The target was HprK-related kinase A from Pseudomonadota: MSSLAGTVSALAPDVFAERLREGLGLRIGPFDFRLRVRVPGLAHALHSLYGAHPVLDDERVFHGHVSLDEVRARWPGSPRRVRFRVDGRRPHEDRPIGHALAVLEWGLNLVIALRFHGWLLLHAAVLERDGRALVMPAMPGHGKTTLCAALAHRGWRLLSDEFGIVRPGSTDFVPLPRPMP

The starting antibody Fv, numbered sequentially along its heavy (H:) and light (L:) chains, was: VH: DVQLQESGPSLVKPSQTLSLTCSVTGDSITDGSWSWIRKFPGNRLEYMGYVFYNGSTAYNPSLKSRISITRDTSKNQYYLDLNSVTTEDTATYYCANTLRGYWGQGTLVTVSA VL: DIVLTQSPATLSVTPGNSVSLSCRASQSVGIYLHWYQQKSHESPRLLIKFATRRMSGIPSRFSGSGSGTDFTLSINSVETEDFGMYFCQQVLTSNSTFGGGTKLEIK

The predicted pose of the binder on its target:
Amino acid sequence: MSSLAGTVSALAPDVFAERLREGLGLRIGPFDFRLRVRVPGLAHALHSLYGAHPVLDDERVFHGHVSLDEVRARWPGSPRRVRFRVDGRRPHEDRPIGHALAVLEWGLNLVIALRFHGWLLLHAAVLERDGRALVMPAMPGHGKTTLCAALAHRGWRLLSDEFGIVRPGSTDFVPLPRPMP
Amino acid sequence: DVQLQESGPSLVKPSQTLSLTCSVTGDSITDGSWSWIRKFPGNRLEYMGYVFYNGSTAYNPSLKSRISITRDTSKNQYYLDLNSVTTEDTATYYCANTLRGYWGQGTLVTVSA
Amino acid sequence: DIVLTQSPATLSVTPGNSVSLSCRASQSVGIYLHWYQQKSHESPRLLIKFATRRMSGIPSRFSGSGSGTDFTLSINSVETEDFGMYFCQQVLTSNSTFGGGTKLEIK
């Protein structure tokens, strides 16, 4: 058994980056992902954000194989873009490179949501206070981020900024895993 | 193909600063980590430190007070400055990306009065 | 610092025979160990990364094994071009370290 008992923070940043280019097992909550990231500069942020998460050996079955790659520019001056894939498929169009971290985190949450069979997936921000949930649908142009920030300053805890998961027959929301700030 | 080439003086006087340049072709130093390693007489290798894609660095603690690794991404070059050298700094200096297996040819630097 | 101890310091072998080179770490480095070959007047050549992953272009007679603190580089049927120095490097930490080397020489 090849044991990688440590977390991301136990790896030097450059080693972590190279593992990500080749494919790295990472445990997020109850889910085991294989991540391949080939986007300049992103590995450093991920090293910090996922520092406490367990790194997994390569010889296991993963819940999802996730990749994020910079798309080669077709012409000089073309906008730099990133491409997300899960299990070899592209669930959405390429995104601006400045959104790379958000795209990856969104993609990981999407995989988690897809693996919660039988649960409802709401495209909404969900905040909590005193055991109550506030659901804010993700409608374009509605100032959701500004309102979430204001509510957080007033004692609301953000459960999810993209998806709420509800068990069928329940009004309780399941928190989505998040990297440490 | 990726090539790394060290350049700089082969003789440095004690107490001065050793300055070397690594010129990289075939890959961009804005991706990955780019390091300096030295080999002492007697075949002992020492990892000196690296500069990462974003300009952040990590240094061997034994050298931290004397070492600086910098870069110029427009020239695709990165640099070693080692201050206050002594004869014990005599070594062959390599630039390398050790995680990808790229090594320069090495340059012998002698520190002598 | 994580100390890497390579043994033996010198290994004499007749071409065609197989050898094993040892690298032991003072504390666990997981799989984060590299193996290099360095011939006279040449730069180090990365043979094996992350304990077991043979680099492209490296002959199949080279293989790496081990994890944690004990690592082995094996060379099946040594060829004359294999003689030279062999080094291990731990790459777990930012303060990376090298072993003292094993000289492989003709018997």

All structures and binding effects described here were computed, and none was measured.

## Mutant 1: H:Phe52Tyr + H:Asn54Gly + L:Ser96Arg

H:Phe52 lay against target residues Pro13, Asp14 and Ala17, H:Asn54 grazed the target's His44, and L:Ser96 had no stable partner. A large predicted gain made this mutant the current lead.

H:Tyr52 hydrogen-bonded to the Pro13 backbone, L:Arg96 formed a salt bridge with Asp14, and H:Gly54 made no lasting contact. The new polar pairings probably outweighed the hydrogen bonds lost elsewhere, to the target backbone at Ala12 and Gly41.

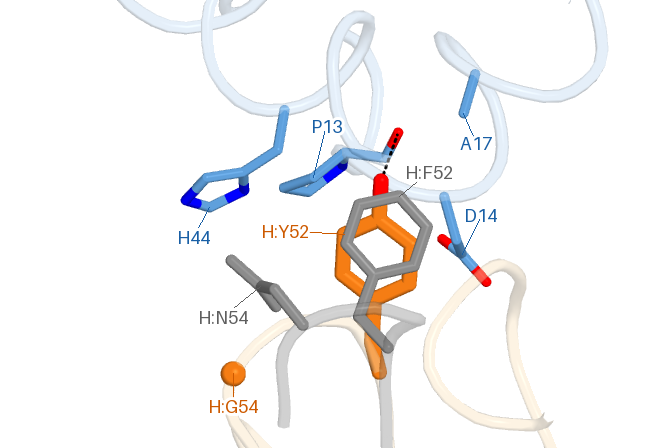
H:Phe52Tyr + H:Asn54Gly, with old side chains gray, new ones orange, and target Pro13, Asp14, Ala17 and His44 blue. Throughout, dashed lines are the polar contacts of just the one model drawn; the text goes by what most predictions agree on, which may be fewer bonds.

## Mutant 2: L:Ser28Ile

L:Ser28, in CDR-L1, had no regular contact with the target. Predicted binding was essentially unchanged, and the mutation was not kept. Isoleucine found no partner either, suggesting that the position lay outside the interface.

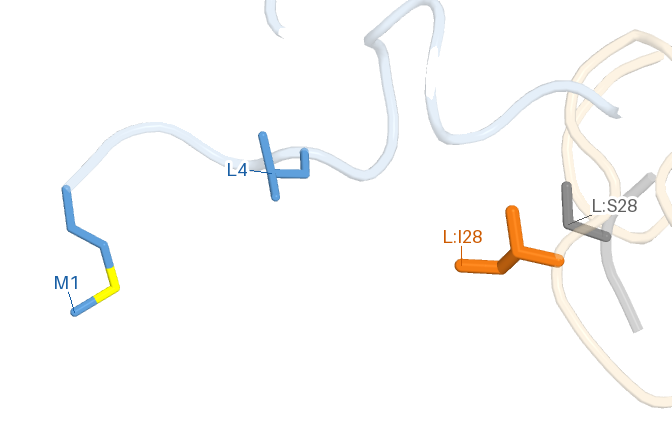
L:Ser28Ile with target Met1 and Leu4.

## Mutant 3: H:Asn97Trp + L:Thr93Gly

Neither H:Asn97 in CDR-H3 nor L:Thr93 in CDR-L3 consistently touched the target. Replacing both brought a predicted gain, and both mutations were carried forward.

H:Trp97 still lacked a target partner, L:Gly93 only brushed Ala10 and Ala12, and H:Arg100 gained packing against Glu18. These contacts explained little, although a change in loop shape may have helped.

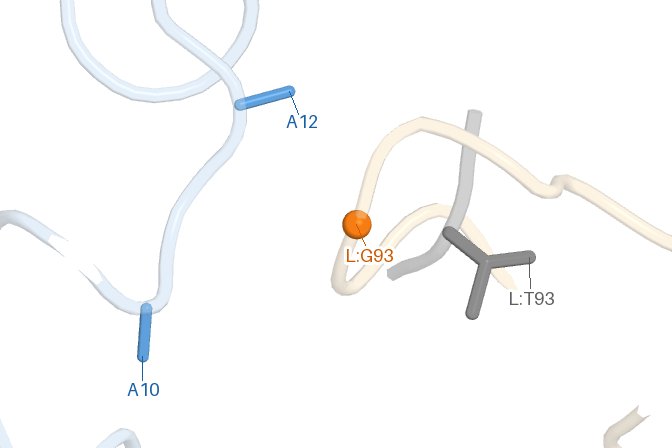
L:Thr93Gly with target Ala10 and Ala12.

## Mutant 4: H:Tyr52Lys + H:Tyr53Arg + L:Arg96Asn

H:Tyr52 covered target Pro13 and Asp14, H:Tyr53 rested on Gly41 and His44, and L:Arg96 paired with Asp14. The mutant was discarded after a large predicted loss.

H:Lys52 scarcely reached Pro13, H:Arg53 retained only His44, and Asp14 lost both its salt bridge and its packing with H:Tyr50. Stripping partners from this carboxylate was a likely cause.

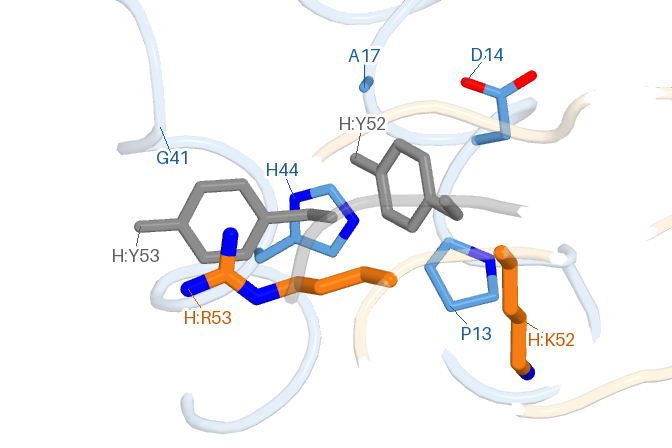
H:Tyr52Lys + H:Tyr53Arg with target Pro13, Asp14, Gly41 and His44.

## Mutant 5: H:Ser33Ile + L:Tyr32Trp

H:Ser33 hydrogen-bonded to target Asp14, while L:Tyr32 lay across Leu11, Val15 and Arg19 and hydrogen-bonded to the last. The predicted loss was large, and the current lead stood.

No reliable binding geometry emerged, so new contacts could not be assigned. Each mutation removed a hydroxyl and added bulk, and either could have spoiled the fit.

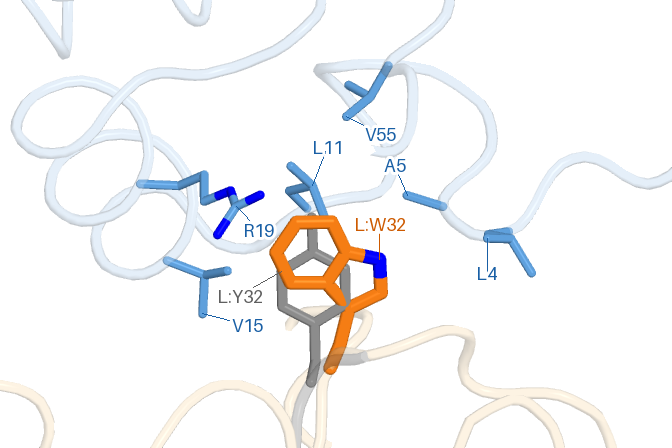
L:Tyr32Trp with target residues including Leu11, Val15 and Arg19.

## Mutant 6: H:Leu99Tyr + L:Ile31Ala + L:Leu92Asp

H:Leu99 nestled against target Asp14, Val15 and Glu18, whereas L:Ile31 only skimmed Arg19, and L:Leu92 the stretch from Ala10 to Ala12. A large predicted loss ruled out the combination.

H:Tyr99 kept the packing and added a hydrogen bond to Asp14, while the faint light-chain contacts dwindled. The contacts did not account for so large an effect.

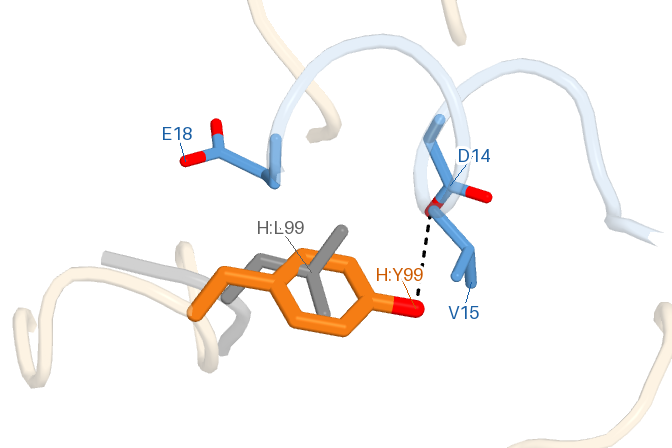
H:Leu99Tyr with target Asp14, Val15 and Glu18.

## Mutant 7: L:Val91Asp

L:Val91, in CDR-L3, packed against target Val15. Aspartate gave a predicted gain, and this mutant became the current lead.

The Val15 contact persisted while others shifted. H:Asp31 hydrogen-bonded to the Gly41 backbone and L:Ile31 settled against Arg19 and Asp57, though the losses included the hydrogen bond from L:Tyr32 to Arg19. A carboxylate is no natural partner for valine, so the benefit was probably indirect.

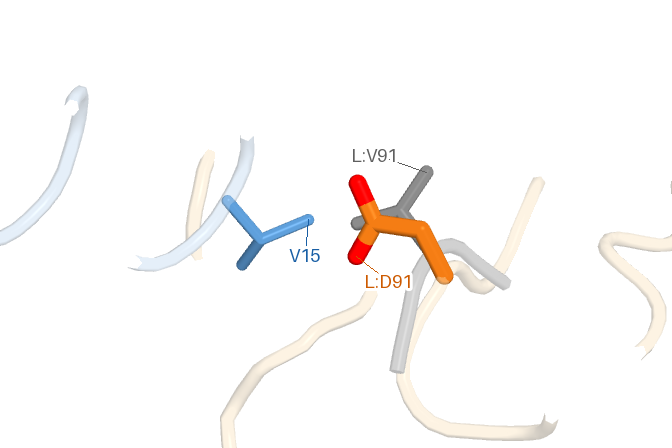
L:Val91Asp with target Val15.

## Mutant 8: L:Tyr32Lys + L:Phe50Tyr

L:Tyr32 spanned target Leu11, Val15 and Arg19 and now hydrogen-bonded to Asp57, while L:Phe50 leaned on Glu18 and Arg19. The pair incurred a large predicted loss and was dropped.

L:Lys32 retained only Leu11, and L:Tyr50 only Arg19. A flexible cation was probably a poor substitute for a broad ring beside Arg19, although the two mutations were not separated.

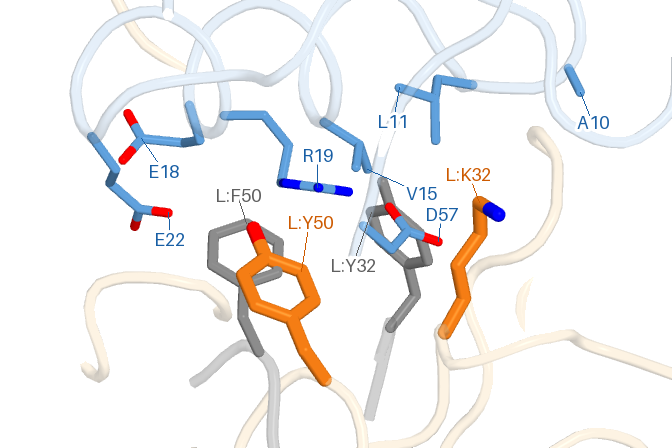
L:Tyr32Lys + L:Phe50Tyr with target Leu11, Val15, Glu18, Arg19 and Asp57.

## Mutant 9: H:Leu99Ser + H:Arg100Ile

In CDR-H3, H:Leu99 touched target Val15 and Glu18, and H:Arg100 formed a salt bridge with Glu18 while lying against Arg21. The result was a predicted loss, leaving the current lead in place.

H:Ser99 gave up Val15, and H:Ile100 hardly met Glu18. Any relief of repulsion from Arg21 apparently failed to repay the missing salt bridge and nonpolar packing.

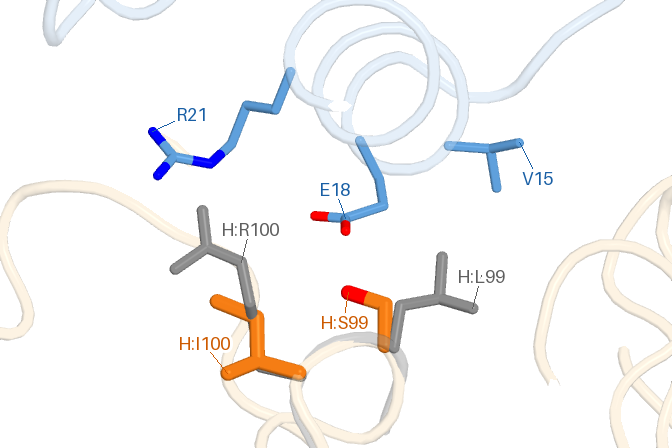
H:Leu99Ser + H:Arg100Ile with target Val15, Glu18 and Arg21.

## Mutant 10: H:Tyr52Phe + L:Arg96Ser

H:Tyr52, hydrogen-bonded to the target's Pro13 backbone, and L:Arg96, paired with Asp14, were returned to their starting identities. A predicted loss followed, and neither reversion was kept.

H:Phe52 still packed against Pro13 and Asp14, but both polar links vanished. This supported their joint role in the first mutant without showing which mattered more.

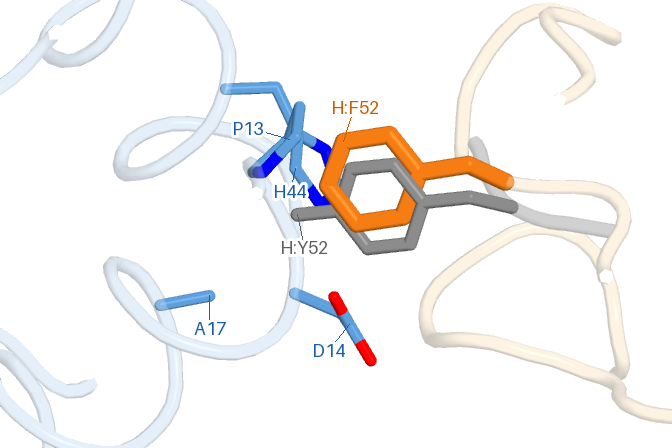
H:Tyr52Phe with target Pro13, Asp14, Ala17 and His44.

## Mutant 11: H:Tyr50Asp + H:Tyr53Leu

In CDR-H2, H:Tyr50 flanked target Asp14, and H:Tyr53 covered Gly41 and His44. The mutant showed a predicted loss and was set aside.

H:Leu53 preserved its contacts, but H:Asp50 placed a negative charge near Asp14, and H:Tyr52 lost its hydrogen bond. Repulsion between the carboxylates was a plausible cause.

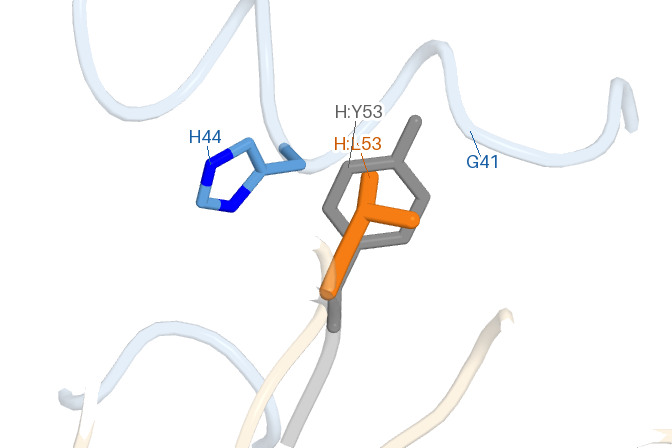
H:Tyr53Leu with target Gly41 and His44.

## Mutant 12: L:Ile31Val + L:Lys49Arg

L:Ile31 contacted target Arg19 and Asp57, and the framework residue L:Lys49 formed salt bridges with Glu18 and Glu22. With no clear predicted gain or loss, the current lead was retained.

L:Val31 kept only Asp57, while L:Arg49 maintained both salt bridges. Either cation seemed to suit this acidic face of the helix.

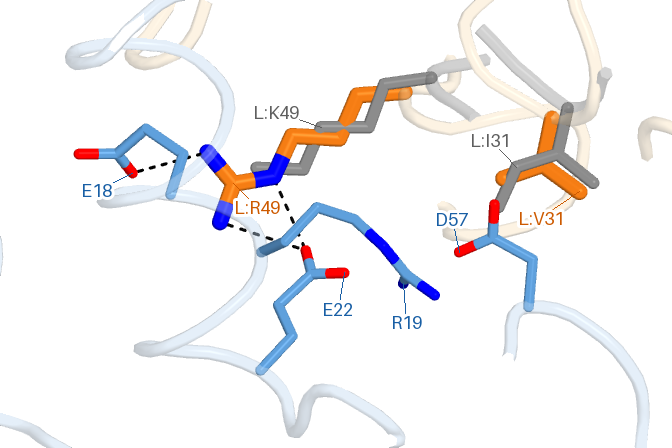
L:Ile31Val + L:Lys49Arg with target Glu18, Arg19, Glu22 and Asp57.

## Mutant 13: H:Tyr53Trp

H:Tyr53 sat against target Gly41 and His44. Enlarging the ring was about neutral for predicted binding and was not adopted. H:Trp53 held only His44, and H:Asp31 lost its hydrogen bond to Gly41, suggesting that the Gly41 contacts contributed little.

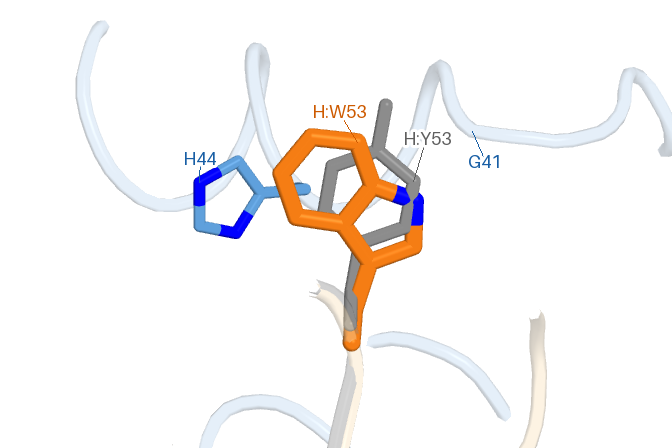
H:Tyr53Trp with target Gly41 and His44.

## Mutant 14: H:Tyr53Phe + H:Leu99Ala + L:Phe50Ile

H:Tyr53 met target Gly41 and His44, H:Leu99 met Val15 and Glu18, and L:Phe50 met Glu18 and Arg19. Together the mutations produced a predicted loss and were rejected.

H:Phe53 packed as before, but H:Ala99 and L:Ile50 merely grazed Glu18 and Arg19, respectively. Poorer coverage of the helix probably outweighed a regained backbone hydrogen bond between L:Leu92 and Ala12.

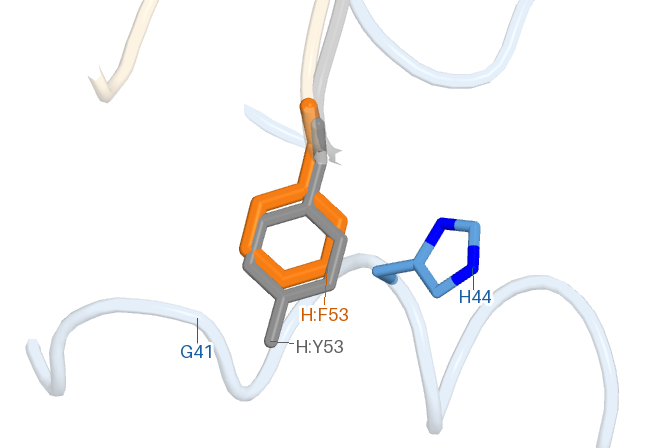
H:Tyr53Phe with target Gly41 and His44.

## Mutant 15: H:Tyr50His + L:Phe50Ala + L:Arg53Asn

H:Tyr50 bordered target Asp14, L:Phe50 covered Glu18 and Arg19, and L:Arg53 paired with Glu22 despite the nearby Arg19 and Arg34. Relative to the current lead, the predicted loss was large, and nothing was kept.

H:His50 made only glancing contact with Asp14, and both light-chain residues disengaged. The lost aromatic packing and salt bridge may both have contributed.

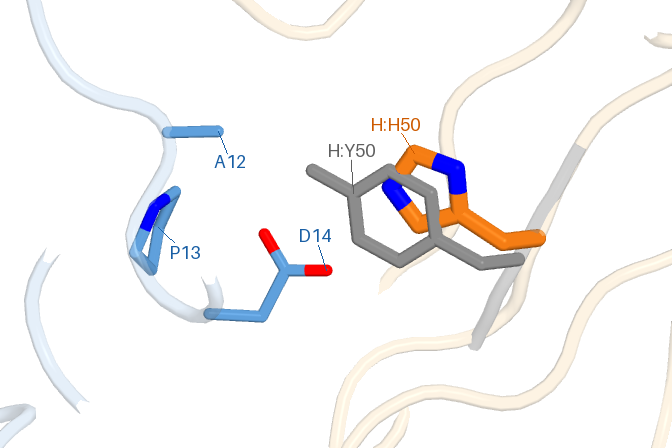
H:Tyr50His with target Ala12, Pro13 and Asp14.

## The final design and the target's preferences

Mutant 7 was the best overall, with a large predicted gain over the start. It carried H:Phe52Tyr + H:Asn54Gly + H:Asn97Trp + L:Val91Asp + L:Thr93Gly + L:Ser96Arg.

Its sequence was: VH: DVQLQESGPSLVKPSQTLSLTCSVTGDSITDGSWSWIRKFPGNRLEYMGYVYYGGSTAYNPSLKSRISITRDTSKNQYYLDLNSVTTEDTATYYCAWTLRGYWGQGTLVTVSA VL: DIVLTQSPATLSVTPGNSVSLSCRASQSVGIYLHWYQQKSHESPRLLIKFATRRMSGIPSRFSGSGSGTDFTLSINSVETEDFGMYFCQQDLGSNRTFGGGTKLEIK

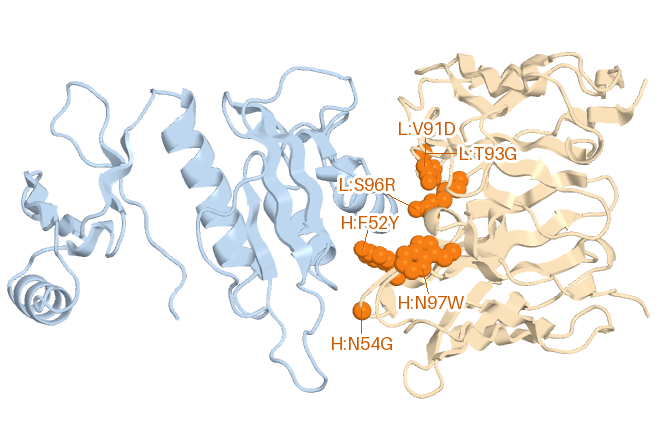
The final complex, with the target pale blue, the antibody pale orange and side chains that differ from the start as orange spheres.

The predictions favored a binder that matched the charges of the target helix from Pro13 to Glu22 and covered it with sizeable side chains. Around Pro13 and Asp14, this meant hydroxyls at H:Ser33 and H:Tyr52, a ring at H:Tyr50 and a cation at L:Arg96. Glu18 and Glu22 were served by the positive charges of H:Arg100, L:Lys49 (or arginine) and L:Arg53, while H:Leu99, L:Tyr32 and L:Phe50 supplied packing over Val15, Glu18 and Arg19. L:Asp91, and H:Trp97 together with L:Gly93, were also favored, for less evident reasons.

L:Ser28 and H:Tyr53 tolerated some variation. The changes to avoid, inferred from combined mutations, were placing an acid against Asp14, removing the cations that paired with the helix, and shrinking the side chains that covered it.